The target is the bacterial ribonuclease VapC: MNKRILVDTSIWVEYFNRPESEYAQRLAEFLEMEAVCVTGIILAELLQGAKTDAEFELLRKNLKVLPLLKESEKTWEKVGKLSFELQRKGTVIPLTDCLIAVLAQENNCQVFTLHNHFTHVPQLEII

The starting design is a 75-residue minibinder: SEEEESREEYSELRLFLAYKRLPDAVSFLRSKGGDEEDIEELISVVENGDEDGREAFREYHSIFFRAVRDIEARN

The two are predicted to dock like this:
Amino acid sequence: MNKRILVDTSIWVEYFNRPESEYAQRLAEFLEMEAVCVTGIILAELLQGAKTDAEFELLRKNLKVLPLLKESEKTWEKVGKLSFELQRKGTVIPLTDCLIAVLAQENNCQVFTLHNHFTHVPQLEII
Amino acid sequence: SEEEESREEYSELRLFLAYKRLPDAVSFLRSKGGDEEDIEELISVVENGDEDGREAFREYHSIFFRAVRDIEARN
């Protein structure tokens, strides 16, 4: 039973900009395994990084094949709760990262990221 | 079929990702004194990958990361 790997924007940027990095190599391996998934906010962040209309269209067309983890109304309540509880413990994490964390929890995904702040989220498997 | 369509679309994603990375990968290898034969093979794999994007993706990364490690071993 292979878990899917939710790959956040920081890793995708590394894959494109630092192709020699260990992180890029690991993402390539996960893509060969067809284990990679994304969220809507990650897709949006990647698309907003396009520098031309042609690049935007190519990214949009090709990234659509990755499984997209979808939020529900309950997802957003959990995001609010997570952010609130972390803030009470002295940790402020962007809401978009809280969304990523909650979607990973809901779908039993591992999270592949360069951001250390995901370590503050309970019961989240970070690789 | 839907399964064949899905596999083909994923194969195209892989080829796209290799193609998108190719200029930066070539630039990196050249700037570090990488073997030109490896660079030519890398380009060829991507440019000739239309028939099998999964194979092209795998070969691209195998060639590239081996070339990176060869450079690192020299230093």

The binder meets the target with its first and third helices. The first lies across a largely nonpolar patch that includes the target's Trp12, Tyr15, Phe16, Leu31, Leu58, Leu59, Val65 and Leu66. The third runs past the target's Pro19–Glu20 loop and the helix bearing Gln25, Ala28 and Glu32. The target's Glu34 and Glu55 add further negative charge to the site.

All structures and outcomes here come from a structural model, so they are plausible predictions that no experiment has checked. Each round changes the binder and compares it with the parent, the best design so far.

In round 1, what does Asp24→Asn do in the first helix?

Result: The modelled interaction gets stronger. Asp24 only rests against the target's Pro19, while Asn24 keeps that contact and adds a hydrogen bond to the backbone of the target's Phe16. An amide can donate a hydrogen bond where a carboxylate cannot, which probably explains the gain. Asn24 joins the parent.

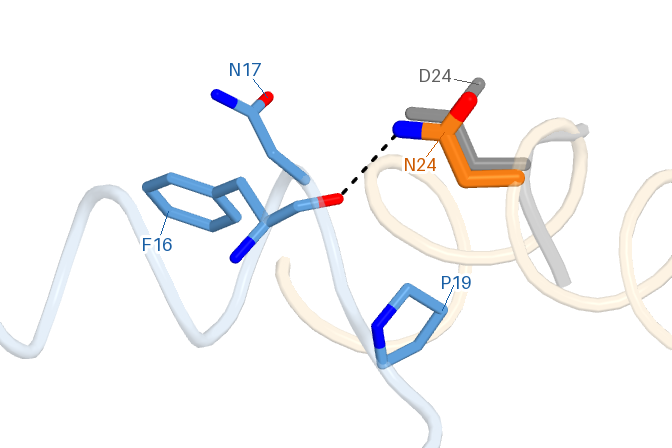
Asp24→Asn beside the target's Phe16, Asn17 and Pro19, with the old side chain gray, the new one orange and target residues blue. Only one of the repeated predictions is pictured each time, with dashes for its possible hydrogen bonds; a bond that most other predictions lack is treated as absent in the text.

How do Leu13→Glu and Phe16→Met, both in the first helix, fare in round 2?

Result: Computed binding goes down sharply. In the parent, Leu13 touches the target's Asn62 and Leu66, and the binder's Phe16 covers the target's Leu58, Leu59 and Asn62. Afterwards the model cannot place the binder reliably. A charge on this greasy surface is a plausible cause, but so is losing the ring. Neither change is kept.

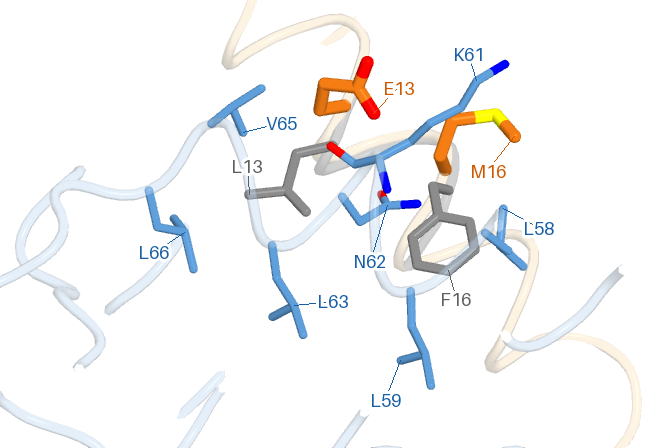
Leu13→Glu and Phe16→Met near the target's Leu58, Leu59, Asn62 and Leu66.

Round 3 makes Phe28→Tyr in the first helix. What does a hydroxyl do here?

Result: The prediction is essentially unchanged. Either ring lies against the target's Glu20, and the hydroxyl finds no partner on the target. The parent keeps Phe28.

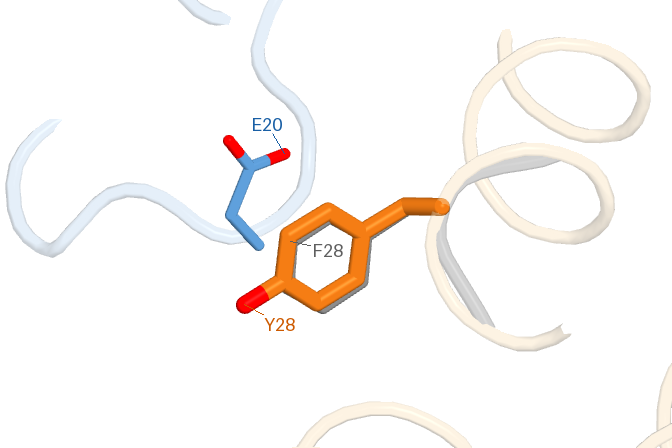
Phe28→Tyr next to the target's Glu20.

What happens with Leu13→Met in round 4?

Result: The change is predicted to strengthen binding. Met13 retains leucine's contacts with the target's Asn62 and Leu66 and also reaches Val65, while the binder's Arg58 comes against the target's Glu32. A longer, flexible, nonpolar chain may fit this surface more fully. Met13 is carried forward.

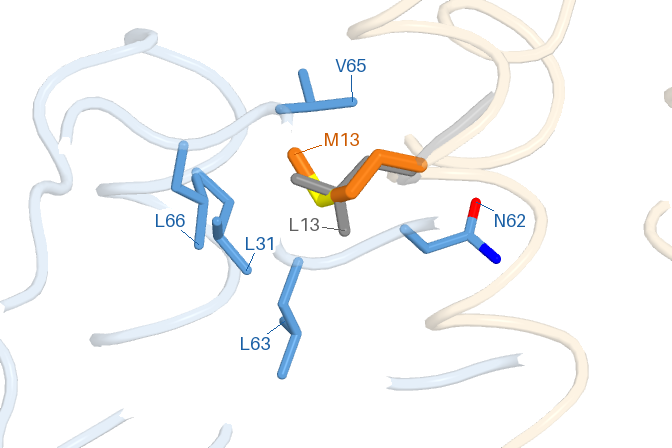
Leu13→Met with the target's Asn62, Val65 and Leu66.

Round 5 moves to the third helix. What comes of Phe65→Tyr?

Result: Computed binding holds level. Phe65 sits against the target's Glu20 and Gln25, and tyrosine adds contact with Pro19 and hydrogen bonds to the backbone of Pro19 and Gln25. These may only repay the cost of taking the hydroxyl out of water. The parent is unchanged.

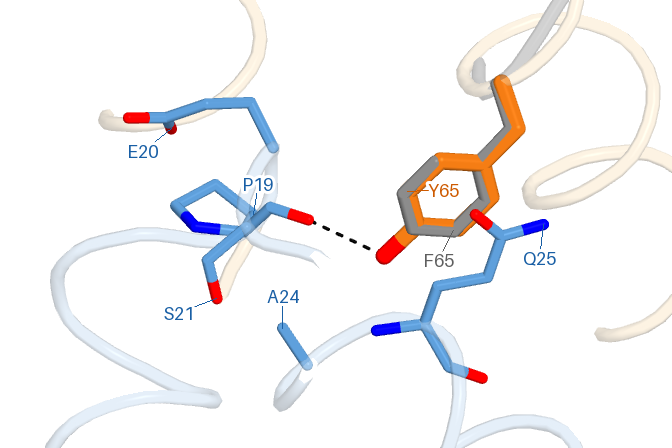
Phe65→Tyr among the target's Pro19, Glu20 and Gln25.

What does the model make of Met13→Glu with Phe28→Arg in round 6?

Result: This design is expected to be a much weaker binder. Met13 had covered the target's Asn62, Val65 and Leu66, and Phe28 had met its Glu20, but now no dependable arrangement emerges. Glu13 is shared with round 2, which casts suspicion on a charge beside those nonpolar residues, although it is never tested alone. Both changes are dropped.

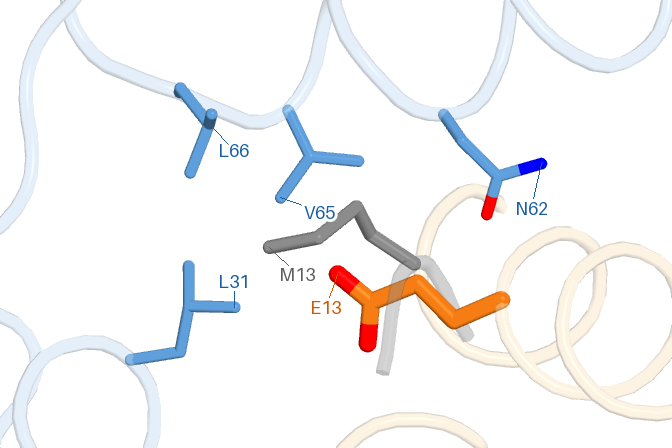
Met13→Glu near the target's Leu31, Asn62, Val65 and Leu66.

In round 7, what follows from Arg14→Leu in the first helix?

Result: The modelled interaction gets much stronger. Arg14 forms a salt bridge with the target's Glu34 and hydrogen bonds to the backbone of Leu31 and Glu32, whereas Leu14 merely grazes Leu31. The binder's His61 gains a hydrogen bond to the target's Tyr15, while its Glu9, Tyr10 and Leu17 lose some contact.

The contacts do not explain so large a gain. Perhaps arginine was costly to confine here, or leucine lets the helices settle better. Leu14 enters the parent.

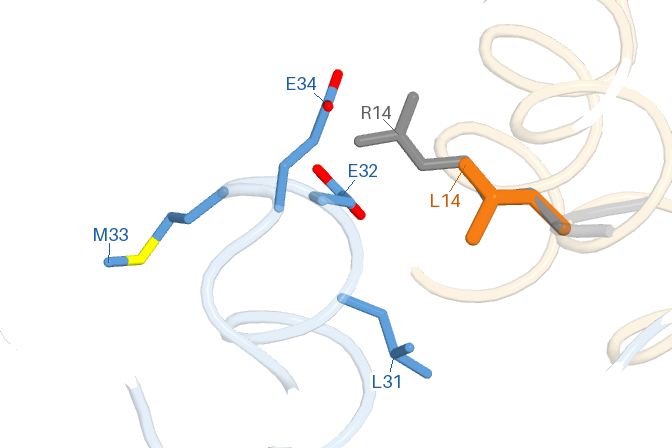
Arg14→Leu beside the target's Leu31, Glu32 and Glu34.

Round 8 pairs Arg54→Tyr with Phe65→Ala in the third helix. How does it respond?

Result: The calculation has no real preference. Tyr54 replaces arginine's salt bridge to the target's Glu34 with a hydrogen bond and gives up the bond to Glu32's backbone. Ala65 loses the ring's contacts with the target's Pro19, Glu20, Ala24 and Gln25. The binder's Phe57 and His61 gain contact with the target's Tyr15, which may compensate. The parent stands.

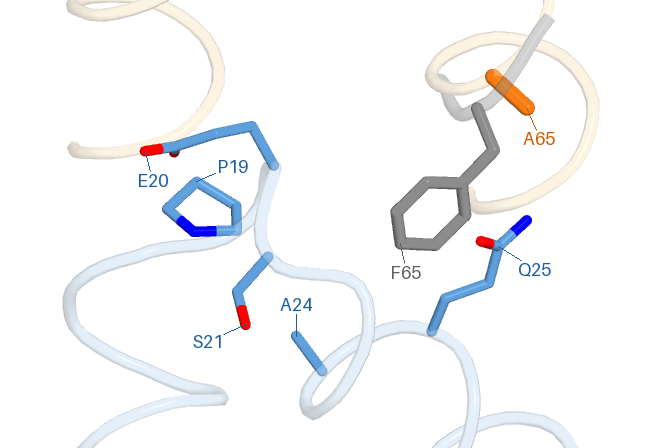
Phe65→Ala with the target's Pro19, Glu20, Ala24 and Gln25.

What about His61→Asp, in the same helix, in round 9?

Result: Predicted binding hardly moves. His61 hydrogen-bonds to the target's Tyr15 and touches Ala28, while Asp61 only brushes Ala28. The binder's Arg21 trades its backbone bonds for a bond to the target's Tyr15, and its Arg58 forms a salt bridge with the target's Glu32. This rearrangement may cover the loss. His61 stays.

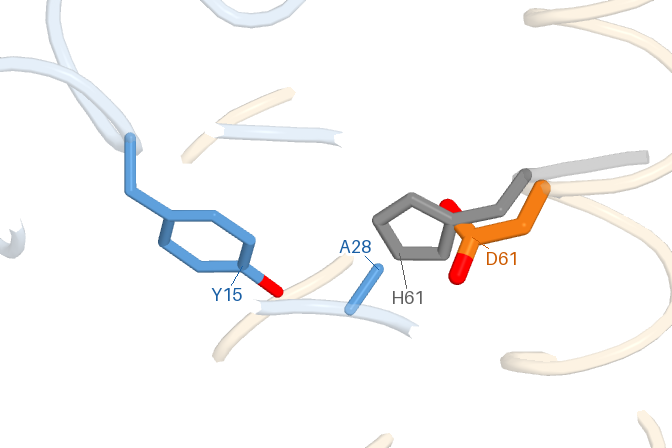
His61→Asp near the target's Tyr15 and Ala28.

Round 10 reverses a charge in the first helix. What is the effect of Arg21→Glu?

Result: The modelled interaction is about as strong as before. Arg21 bonds to the backbone of the target's Tyr15 and Pro19 and touches its Phe16. Glu21 makes no such bonds but still lies against Tyr15 and Pro19, so the positive charge appears dispensable. The change is not adopted.

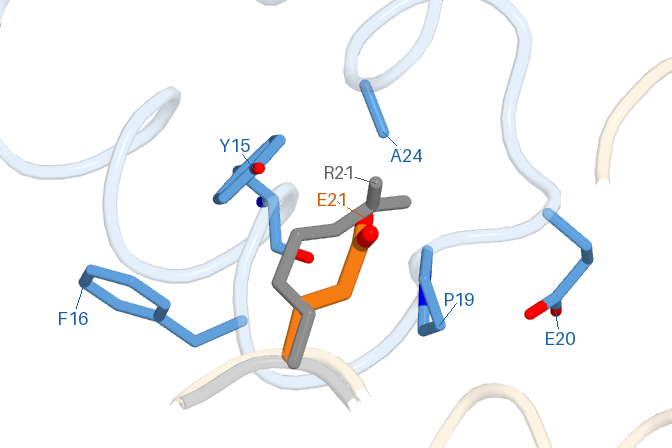
Arg21→Glu beside the target's Tyr15, Phe16 and Pro19.

Where do Phe16→Tyr and Leu17→Gln, neighbors in the first helix, lead in round 11?

Result: The pair is strongly disfavored by the calculation. Tyr16 keeps the ring's contacts with the target's Leu58, Leu59 and Asn62. Leu17 had nestled among the target's Trp12, Phe16 and Leu31, but Gln17 touches only Tyr15, and the binder's Met13, Lys20 and His61 also lose interactions. A small polar amide withdrawing from this nonpolar cluster is the likelier cause, though the new hydroxyl may contribute. The parent keeps both original residues.

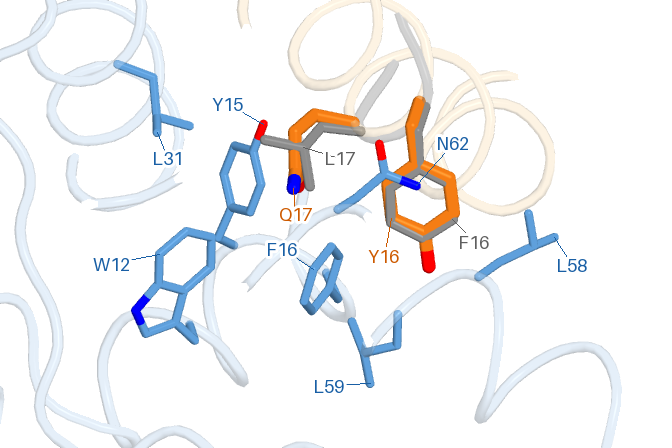
Phe16→Tyr and Leu17→Gln with the target's Trp12, Tyr15, Phe16, Leu31, Leu58 and Leu59.

In round 12, how does Glu9→Ile fare early in the first helix?

Result: Computed binding stays about the same. Glu9 scarcely reaches the target's Val65, and Ile9 makes fuller contact with it. The match is chemically sensible, but probably too peripheral to matter. Glu9 remains.

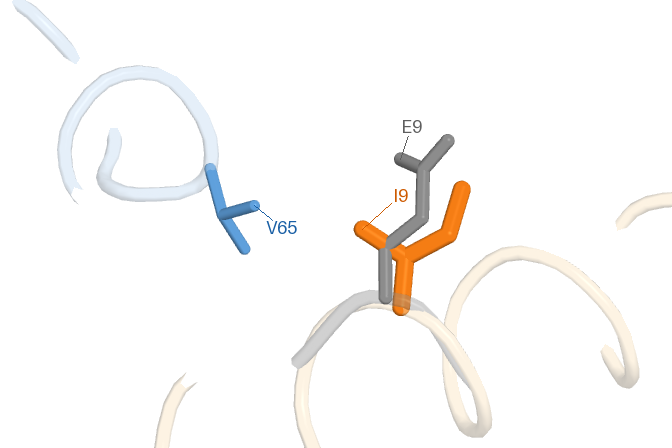
Glu9→Ile next to the target's Val65.

Round 13 combines Arg21→Gln with Phe65→Tyr. What do they do together?

Result: Computed binding goes up. Gln21 keeps arginine's hydrogen bond to the backbone of the target's Tyr15 but loses the one to Pro19. Tyr65 bonds to the backbone of the target's Pro19 and Gln25, and the binder's Leu17 and His61 gain contact with the target's Tyr15.

Tyrosine may take over at Pro19 once arginine leaves. However, it was neutral on an earlier parent and Gln21 is never tested alone, so the credit belongs to the pair. Both are carried forward.

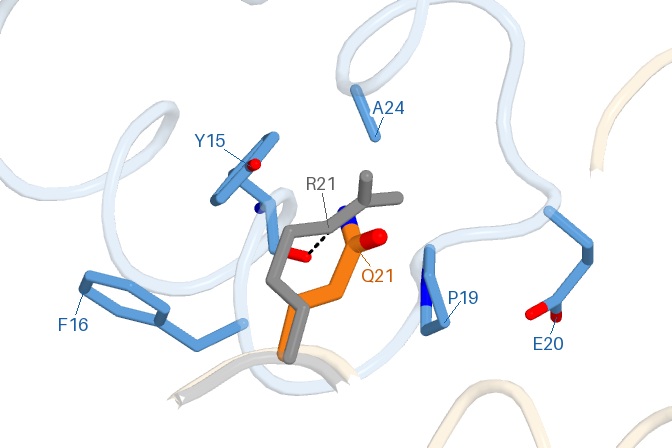
Arg21→Gln beside the target's Tyr15, Phe16 and Pro19.

What does Phe64→Tyr do in the third helix in round 14?

Result: The calculation treats the two much alike. Both rings rest on the target's Pro19 and Glu20, and the hydroxyl adds no bond to the target. Phe64 is retained.

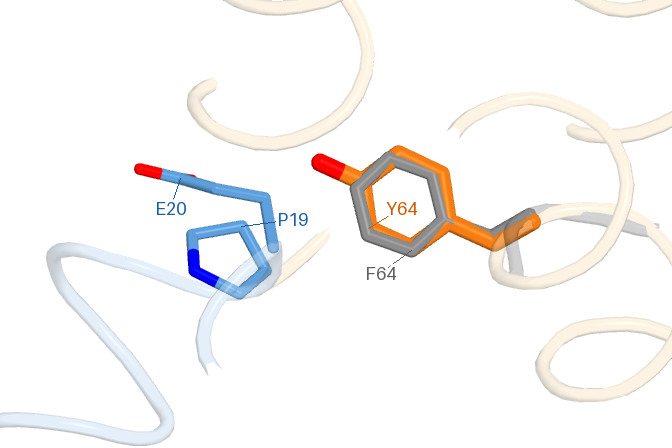
Phe64→Tyr with the target's Pro19 and Glu20.

How does Phe28→Lys compare in round 15?

Result: No clear shift in binding is predicted. Lysine touches the target's Glu20 as phenylalanine did and adds a salt bridge to it. Ion pairs near solvent often yield little, since water already stabilizes both charges. The parent keeps Phe28.

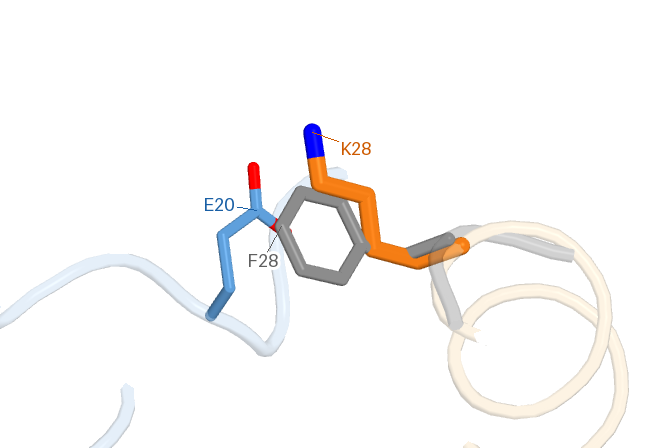
Phe28→Lys next to the target's Glu20.

Round 16 makes Arg54→Leu and Tyr65→Leu. What happens with these nonpolar replacements?

Result: The design is expected to bind about as well as the parent. Leu54 loses arginine's hold on the target's Glu32 and Glu34, and Leu65 touches only the target's Gln25, without tyrosine's backbone bonds. The binder's Asn24 gains contact with the target's Asn17, while its Val68 leaves the target's Glu20. The contacts do not explain why these losses cost so little. Neither change is kept.

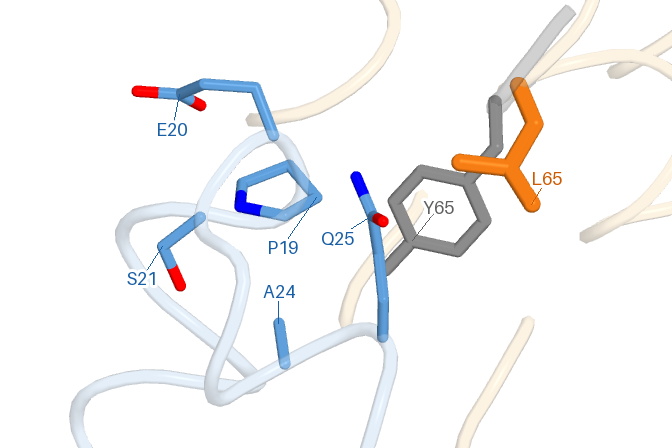
Tyr65→Leu among the target's Pro19, Glu20 and Gln25.

In round 17, what comes of Leu17→Tyr?

Result: Computed binding is much the same. Tyr17 preserves leucine's contacts with the target's Trp12, Tyr15, Phe16 and Leu31, extends to Leu63 and hydrogen-bonds to the backbone of Asn62. The cluster seems to accept a larger side chain with ample nonpolar surface without rewarding it. Leu17 stays.

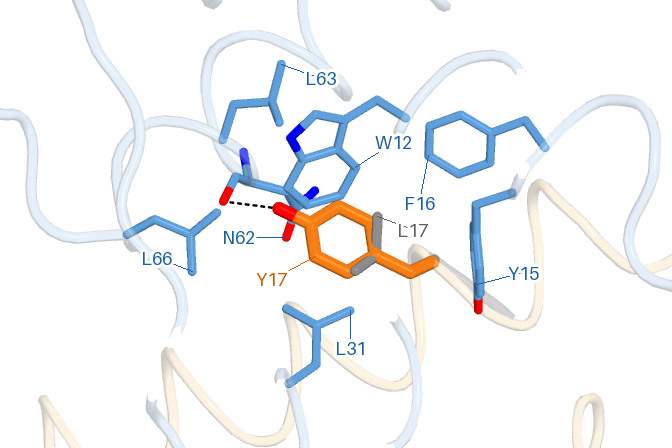
Leu17→Tyr with the target's Trp12, Tyr15, Phe16, Leu31, Asn62 and Leu63.

The best design is the one from round 13, carrying Leu13→Met, Arg14→Leu, Arg21→Gln, Asp24→Asn and Phe65→Tyr. Its interface is modelled with confidence, and it is expected to be a much stronger binder than the starting design.

Its sequence is: SEEEESREEYSEMLLFLAYKQLPNAVSFLRSKGGDEEDIEELISVVENGDEDGREAFREYHSIFYRAVRDIEARN

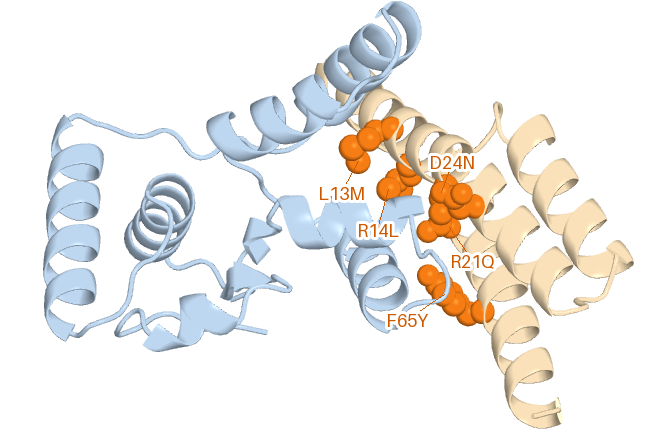
The whole final complex, with the target pale blue, the binder pale orange and side chains that differ from the start shown as orange spheres.

What, then, does this target want? The predictions favor a nonpolar core on the binder's first helix: methionine at 13 against the target's Val65 and Leu66, phenylalanine at 16 over its Leu58 and Leu59, and leucine or tyrosine at 17 among its Trp12, Phe16 and Leu31. At binder position 14, they strongly favor leucine over arginine, despite the lost salt bridge.

Beside the core, they favor neutral hydrogen-bond donors that reach the target's backbone: asparagine at 24, and glutamine at 21 together with tyrosine at 65. Binder positions 9, 28, 54, 61 and 64 tolerate the replacements tried, and added contacts or ion pairs there bring no clear computed gain. The designs to avoid are those with glutamate at 13, or with glutamine at 17 alongside tyrosine at 16. Every large predicted loss comes from a paired change that makes this core more polar.